Mutating an antibody Fv against a Prosthecobacter excisionase family protein

The target was an excisionase family DNA-binding protein from Prosthecobacter, possibly a single domain of it, and the binder was an antibody Fv.

Target sequence: MPTTDHPIVPTQSDVLLAQKSYRILGKLSEGRDAPMGIKIGGQEVEIPGVLCGILFDALAKVAEGKGVALKSIEEEVSPQEAAELLNVSRPFAARLFDEGAFPSRKVGSHRRALASEVIAYKEREKQARLKALEELAAYDQSLNLGIQ

Starting Fv: VH: QVQLTESGPGLVAPSQSLSITCTVSGFSLTIVAMHWVRQPPGKGLEWLVVIWGYDGTSYNSALKSRLSISKDNSKSQVFLKMNSLQTDDTAMYYCARKSAMDYWGQGTTLTVSS VL: DIELTQSPATLSVTPGDSVSLSCRASQSVDDNLHWYQQKSHESPRLLIKYISELESGIPSRFSGSGSGTDFTLSINSVETEDFGMYFCQQSDDSSYTFGGGTKLEIK

In silico complex, binder last:
């Protein structure tokens, strides 16, 4: 199976086709994560709903002229690639590798970590942020309502 | 400055459980990995477990069924629990940080004796 | 688990000698091999990380070399404070292991 671990940069014709395809699929789809069938050479193939959501997201981005890439969660990433996944600076990502925010190792001078572990770190940080916001909202509400 | 300090019960009877604490300062447990390592008297070092900054863990496979690690990031404390202690669990217990363990505590001695 | 075998178990030398300590891994650990010194009644001290990176504050008479499965810690002109235990450790797999150690003692 081909992989797209390099970014796909859309041509103008790709953008136009993605816009059309996104609009058409939105009208025909039973939901963004619903399975869909495709027909190739007279044979029907059902696409799992979890992949249909990825397809919709990719079409939306290409329709906006944005590049896309696909990474397996079993693939290893560099600090630069982790920075992109985490939406942080490369120096900050490199610190996370060196300090042990998630499991990592070296091959030569190159740091590596599983993409799944970097994503797990991202999810932990998201949950910690959500918990902090919930605590702040609860405190504000107790001030407004008085504690019974 | 970086500091690591272990504290524990010292003497425990066989079949009981160990609970020991590593208190740290000078760095954040939300980022820095922490390890437990033990050393029986007159013997080598045995790695027990790691807890990563993101709270994931990995255990020594031979001891995994008896070990539990946790931490409290806000108190800067890492906790080790070991169940079903036997006399051969008698050792010095150290905490250490990072994959190449650049800082170690002074250790706390556990004696398992009837 | 990755087994680390250190040899010799004991190495007797006179101060001023140059020595080499061996660590062999049961499978490749790439560059994730570290060396520690432990003196009597002390905690281990990191000497060398990632095969050959000298830790800050460690004398330059210590050096590390090797690759993959075979690693060497070298001490050029042993000093009296260098006597003690030496351990290798791998961090390639998330299940870490230490070698059995080499005792460096005065002849």
């Amino acid at each position: 199976m081909p992989t797209t671990d390099h970014p796909i940069v859309p041509t103008q014709s790709d953008v136009l086709l993605a816009q059309k395809s996104y609009r058409i699929l939105g009208k025909l789809s039973e939901g963004r994560d619903a399975p869909m069938g495709i027909k190739i050479g007279g044979q029907e193939v059902e696409i799992p709903g979890v992949l249909c959501g990825i397809l919709f997201d990719a079409l939306a981005k290409v329709a906006e002229g944005k590049g896309v890439a696909l990474k397996s969660i079993e693939e290893e990433v560099s600090p630069q690639e982790a920075a992109e996944l985490l939406n942080v600076s490369r120096p900050f990502a490199a610190r996370l590798f060196d300090e042990g925010a998630f499991p990592s190792r070296k091959v030569g001078s190159h740091r590596r970590a599983l993409a799944s572990e970097v994503i797990a770190y991202k999810e932990r940080e998201k949950q910690a942020r959500l918990k902090a916001l919930e605590e702040l909202a609860a405190y504000d509400q107790s001030l407004n309502l008085g504690i019974q | 400055q970086v500091q690591l300090t272990e504290s524990g019960p010292g003497l425990v009877a066989p079949s009981q459980s160990l609970s020991i604490t590593c208190t740290v300062s000078g760095f954040s447990l939300t980022i820095v990995a922490m390890h437990w390592v033990r050393q029986p008297p007159g013997k080598g070092l045995e790695w027990l477990v790691v807890i990563w900054g993101y709270d994931g863990t990995s255990y020594n496979s031979a001891l995994k069924s008896r070990l539990s690690i946790s931490k409290d990031n806000s108190k800067s404390q890492v906790f080790l629990k070991m169940n079903s202690l036997q006399t051969d669990d008698t050792a010095m217990y150290y905490c250490a940080r990072k994959s190449a363990m650049d800082y170690w505590g002074q250790g706390t001695t556990l004696t398992v004796s009837s | 688990d990755i087994e680390l075998t250190q040899s010799p178990a004991t190495l007797s030398v006179t101060p001023g000698d140059s020595v080499s300590l061996s660590c062999r891994a049961s499978q490749s650990v790439d560059d994730n091999l570290h060396w520690y010194q432990q003196k009597s009644h002390e905690s281990p001290r990191l000497l060398i990380k990632y095969i050959s990176e000298l830790e800050s504050g460690i004398p330059s008479r210590f050096s590390g070399s090797g690759s993959g499965t075979d690693f060497t810690l070298s001490i050029n002109s042993v000093e009296t404070e260098d006597f003690g235990m030496y351990f290798c450790q791998q961090s390639d797999d998330s299940s870490y292991t230490f070698g059995g150690g080499t005792k460096l003692e005065i002849k």

The site comprised a helical stretch of the target (L96 to E99), a loop (G100 to S104), a strand (R105 to V107), the loop after it (G108 and S109), and a helix face bearing E117, A120, Y121 and R124. At the start, the heavy chain covered L96 to P103 and the helix face, while the light chain met R105 to G108. Numbering is sequential along each chain, and antibody residues are labelled heavy-chain or light-chain.

All structures were computer models, and all binding effects were predicted from them rather than measured. Each variant was built on, and compared with, the best design so far, called the baseline.

1. Heavy-chain S99N was computed to be positive for binding. The serine, in CDR-H3, had made no steady contact with the target, whereas the asparagine brushed target F97 and S104. Its longer side chain and polar amide may have reached a surface that serine could not, although such faint contacts explained the gain only in part. The variant became the baseline.

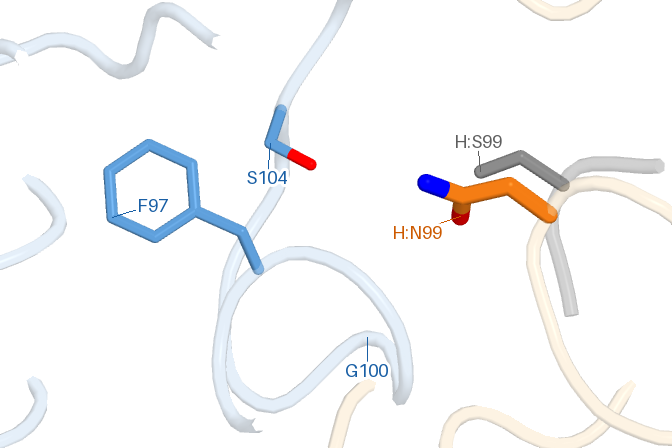
Heavy-chain S99N near target F97, G100 and S104, with the old side chain in gray, the new one in orange and target residues in blue. In every panel, a dashed line is a polar contact in that particular model; the description keeps to bonds found in a majority of the models.

2. With light-chain N32S, predicted engagement of the target waned. The asparagine, in CDR-L1, had rested against target R105 and K106 and hydrogen-bonded to the K106 backbone. Serine kept the hydrogen bond but lost the packing, and a new backbone bond from light-chain D31 to K106 did not make up for it. The position apparently needed some bulk as well as a polar group, so asparagine stayed.

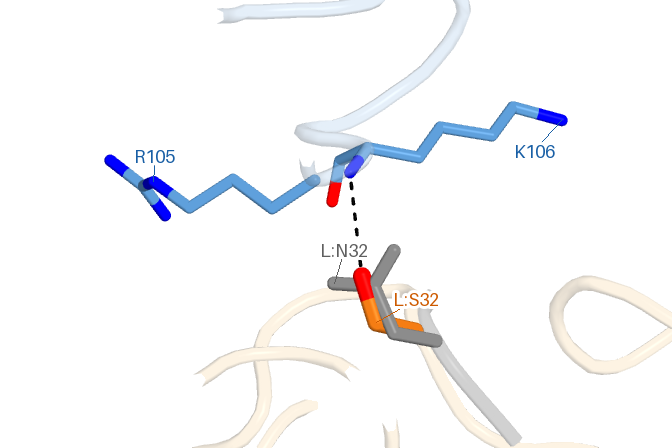
Light-chain N32S beside target R105 and K106.

3. Heavy-chain G53S + light-chain D31A was judged likely to be strongly detrimental to binding. The glycine, in CDR-H2, had formed backbone-to-backbone hydrogen bonds with target G100 and A101. The aspartate, in CDR-L1, had touched target K106 and G108 and hydrogen-bonded to the G108 backbone. The variant could not be placed reliably on the target, and this result alone could not divide the blame between the mutations. Both were dropped.

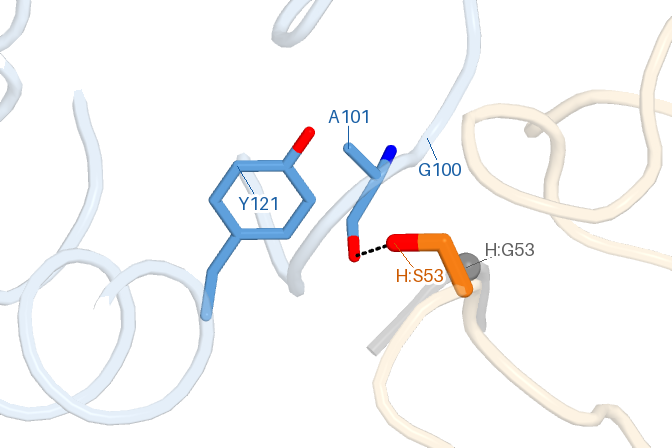
Heavy-chain G53S near target G100, A101 and Y121.

4. The predicted effect of light-chain D92F + D93T on binding was positive. In CDR-L3, position 92 exchanged a salt bridge to target R105 for packing against the same residue, while position 93 made no steady contact before or after. An aromatic ring can lie along an arginine side chain, which may be worth more than a salt bridge that competes with water. Removing two negative charges could also have mattered, and neither mutation was tested alone. The pair entered the baseline.

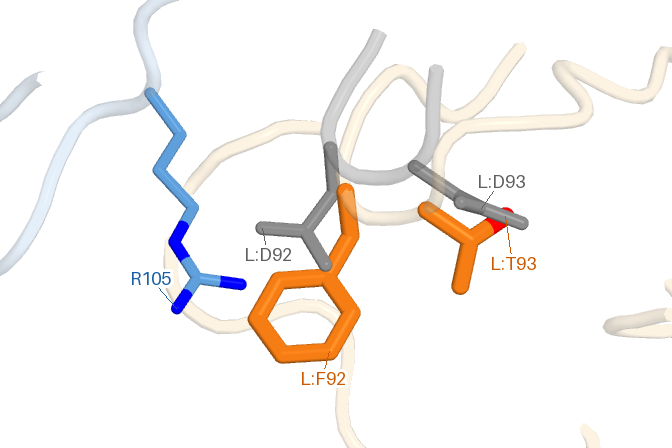
Light-chain D92F + D93T with target R105.

5. Heavy-chain V32G was predicted to be inconsequential for binding. The valine, in CDR-H1, had leaned on target E99, and glycine only grazed E99 and G100. Meanwhile, backbone hydrogen bonds appeared from heavy-chain A33 to target G100 and from heavy-chain N99 to target D98, perhaps offsetting the lost packing. The baseline kept valine.

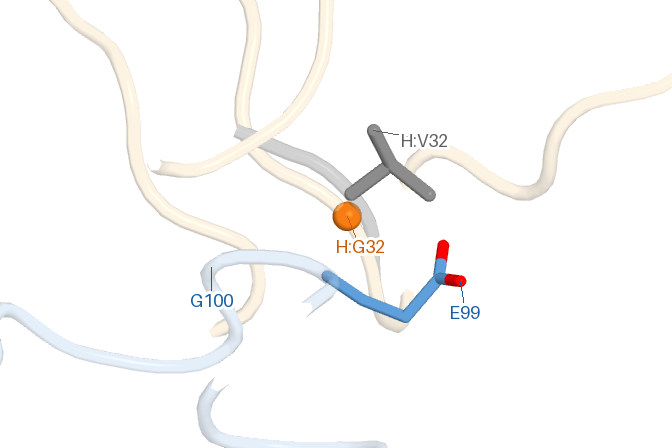
Heavy-chain V32G next to target E99 and G100.

6. Incorporating heavy-chain G53S alone was expected to reduce affinity sharply. In the baseline, the glycine backbone hydrogen-bonded to target G100, A101 and R124, but with serine no dependable binding arrangement emerged. Glycine lets backbones approach closely and adopts angles that other residues resist, so even a small side chain may have disrupted the fit. This mutation could by itself account for the loss in variant 3, leaving the effect of light-chain D31A unknown. Glycine stayed.

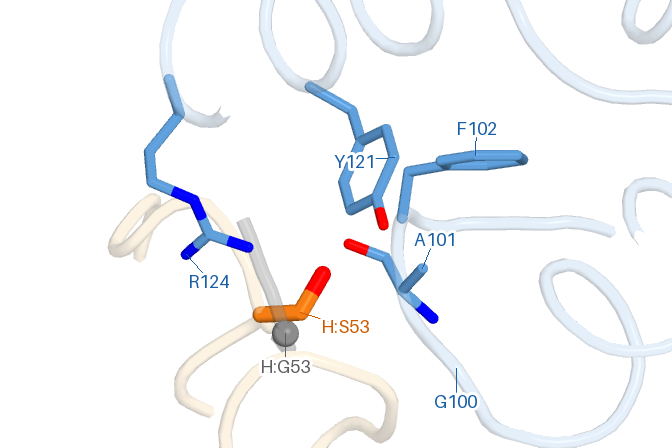
Heavy-chain G53S, overlaid on the baseline pose, with target G100, A101, F102, Y121 and R124.

7. Heavy-chain I31Y + A33R was computed to be strongly negative for binding. In CDR-H1, the isoleucine had contacted target L96 and E99, and the alanine had sat against target G100. Their backbones had hydrogen-bonded to A101 and E99, respectively. The variant's position on the target was too uncertain for new contacts to be read. Larger side chains could have crowded this close backbone pairing, but neither mutation could be singled out, and the pair was discarded.

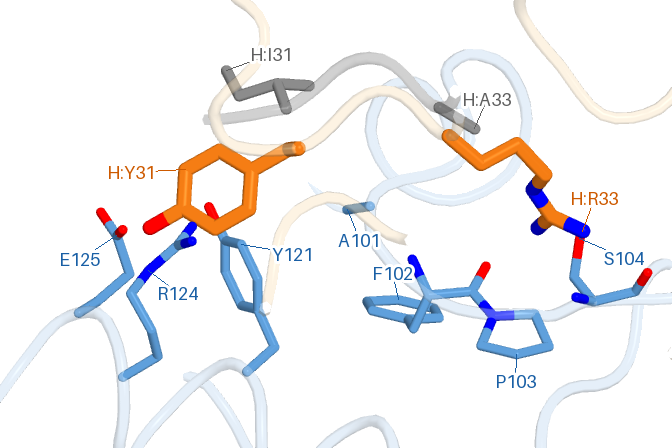
Heavy-chain I31Y + A33R, overlaid on the baseline pose, near target A101 to S104, Y121, R124 and E125.

8. Modelled engagement of the target weakened with heavy-chain I31L. Leucine preserved the backbone hydrogen bond to target A101 but lost isoleucine's packing against L96 and E99, and an added backbone bond from heavy-chain A33 to target G100 did not compensate. The two side chains are equally large and similarly hydrophobic, so shape was the likely cause: isoleucine branches closer to the backbone. Isoleucine was retained.

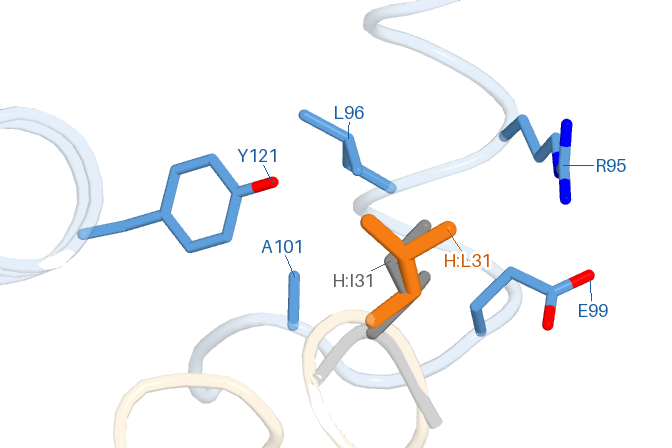
Heavy-chain I31L among target R95, L96, E99, A101 and Y121.

9. Heavy-chain K98L was predicted to be neutral for binding relative to the baseline. This CDR-H3 residue lost its salt bridge to target E99 but still lay against it. Elsewhere, heavy-chain N99 lost a hydrogen bond to target S104, and light-chain D31 shifted its hydrogen bonding from target G108 to S109. The charge pair seemed dispensable as long as an aliphatic side chain maintained the contact, though the other shifts blurred that reading. Lysine remained.

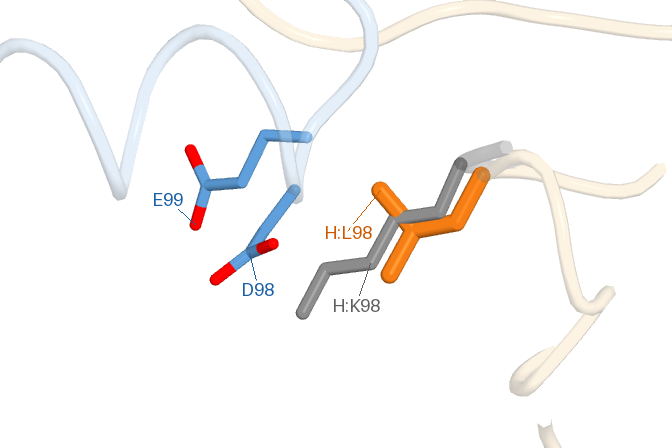
Heavy-chain K98L beside target D98 and E99.

10. The modelled effect of heavy-chain Y54N on binding was positive. The tyrosine, in CDR-H2, had spread across target F102, P103, E117, A120 and Y121. Asparagine kept the backbone bond to A101 and the packing against F102, A120 and Y121. It also hydrogen-bonded to the side chain and backbone of E117 and, through its own backbone, to R124. A compact amide probably suited this partly polar spot better than a large ring.

The surrounding contacts changed too. Heavy-chain T30 and G53 gave up their bonds to target R124, and heavy-chain I31 left L96. Heavy-chain N99 gained a backbone bond to target D98, and light-chain D30 gained packing and a hydrogen bond at G108. The variant became the baseline.

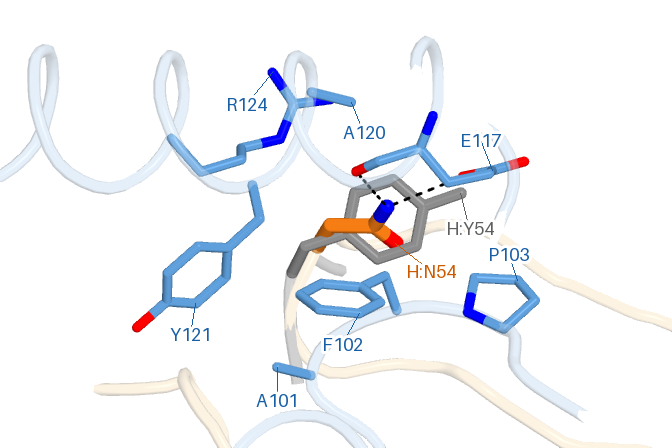
Heavy-chain Y54N with target A101 to P103, E117, A120, Y121 and R124.

11. For heavy-chain A33L, the computed verdict was strongly detrimental. Like alanine, leucine bonded to the backbone of target E99 and lay against G100, so its own contacts did not explain the drop. However, heavy-chain N54 lost touch with target A120, and heavy-chain N99 lost its bonds to D98 and S104, although heavy-chain I31 regained L96. The extra bulk may have pushed neighboring loops out of place, which would also fit variant 7. Alanine stayed.

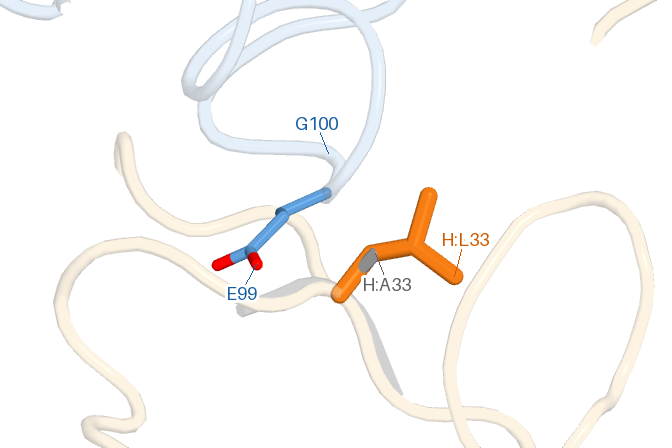
Heavy-chain A33L against target E99 and G100.

12. Incorporating heavy-chain T30V was expected to leave affinity about the same. By this stage the threonine, in CDR-H1, only skimmed target Y121, and valine made similarly faint contact with Y121, E125 and A128. Swapping a hydroxyl for a methyl group probably mattered little at the rim of the interface. The baseline was unchanged.

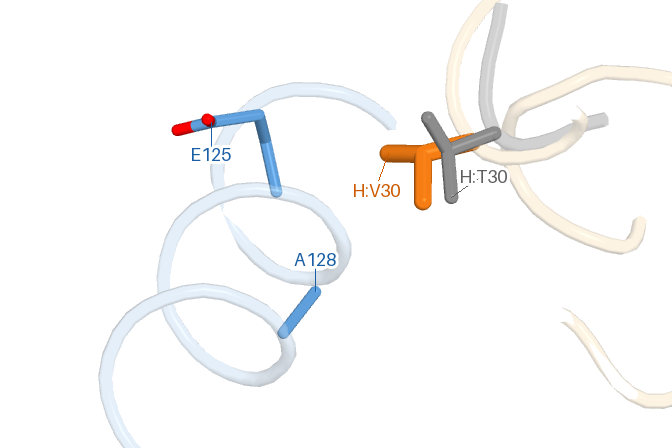
Heavy-chain T30V near target E125 and A128.

13. Light-chain D30W was computed to be strongly negative for binding. The aspartate, in CDR-L1, had nestled against target G108 and hydrogen-bonded to its backbone. With tryptophan, the model gave no trustworthy placement of the antibody. A bulky indole plausibly could neither fit against this loop nor reproduce the polar contact, so aspartate was kept.

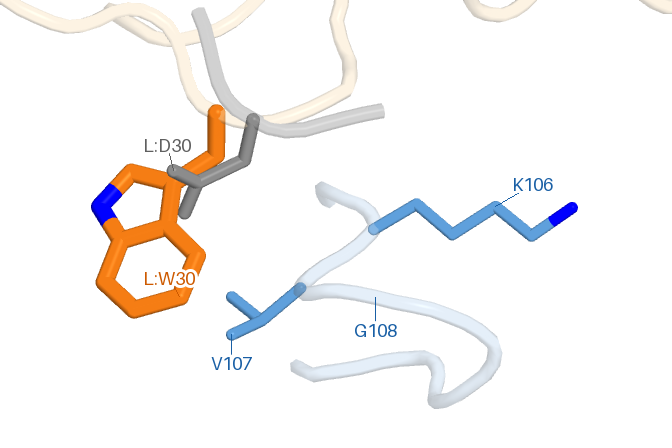
Light-chain D30W beside target K106, V107 and G108.

14. Predicted engagement of the target declined with light-chain D31Y. The aspartate had rested on target K106, and tyrosine extended that contact to G108 and S109. But light-chain D30 traded its packing on target G108 for V107, and heavy-chain N54 lost A120. The ring may have gained surface at its neighbor's expense, and it also removed a negative charge near a lysine. The mutation was not carried forward.

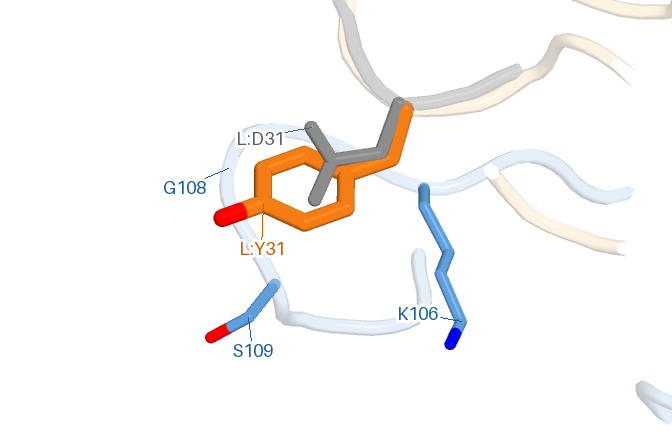
Light-chain D31Y with target K106, G108 and S109.

15. Heavy-chain G53Q was judged likely to be strongly detrimental to binding. Glycine had maintained its backbone bonds to target G100 and A101, whereas the glutamine variant yielded no credible bound structure. Together with the serine result, this suggested that the position had little tolerance for a side chain, short or long. Glycine stayed.

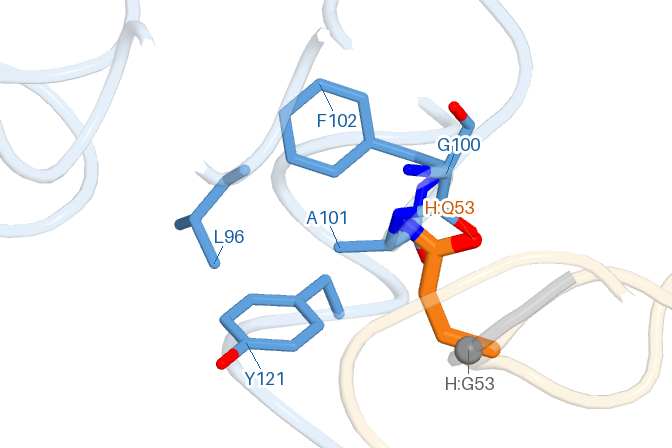
Heavy-chain G53Q, overlaid on the baseline pose, near target L96, G100, A101, F102 and Y121.

The best design overall was variant 10, carrying heavy-chain Y54N + S99N and light-chain D92F + D93T. It was predicted to bind far better than the starting Fv, and its interface was modelled with confidence.

Final Fv: VH: QVQLTESGPGLVAPSQSLSITCTVSGFSLTIVAMHWVRQPPGKGLEWLVVIWGNDGTSYNSALKSRLSISKDNSKSQVFLKMNSLQTDDTAMYYCARKNAMDYWGQGTTLTVSS VL: DIELTQSPATLSVTPGDSVSLSCRASQSVDDNLHWYQQKSHESPRLLIKYISELESGIPSRFSGSGSGTDFTLSINSVETEDFGMYFCQQSFTSSYTFGGGTKLEIK

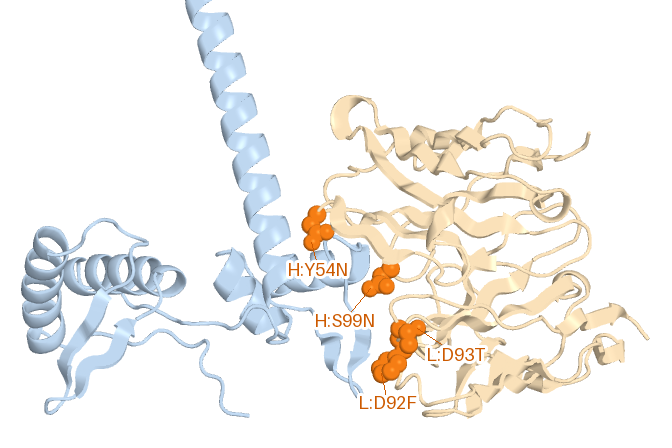
The final complex, with the target in pale blue, the antibody in pale orange and the side chains that differ from the start as orange spheres.

For this target, the predictions favored close backbone pairing with E99 to A101, supported by glycine at heavy-chain 53, alanine at 33 and isoleucine at 31. They favored asparagine at heavy-chain 54, facing target E117 and R124, and at heavy-chain 99, facing D98 and S104. Heavy-chain W52 on the target loop and D55 paired with R124 also contributed contacts but were never varied. Heavy-chain 30, 32 and 98 tolerated the mutations tried.

Along target R105 to G108, the predictions favored aspartates at light-chain 30 and 31, asparagine at 32, and phenylalanine at 92 together with threonine at 93. Light-chain Y50 and E53, both untested, flanked target K106. The predictions argued against adding a side chain at heavy-chain 53, enlarging heavy-chain 33, reshaping heavy-chain 31, shortening light-chain 32, or placing large aromatics at light-chain 30 and 31.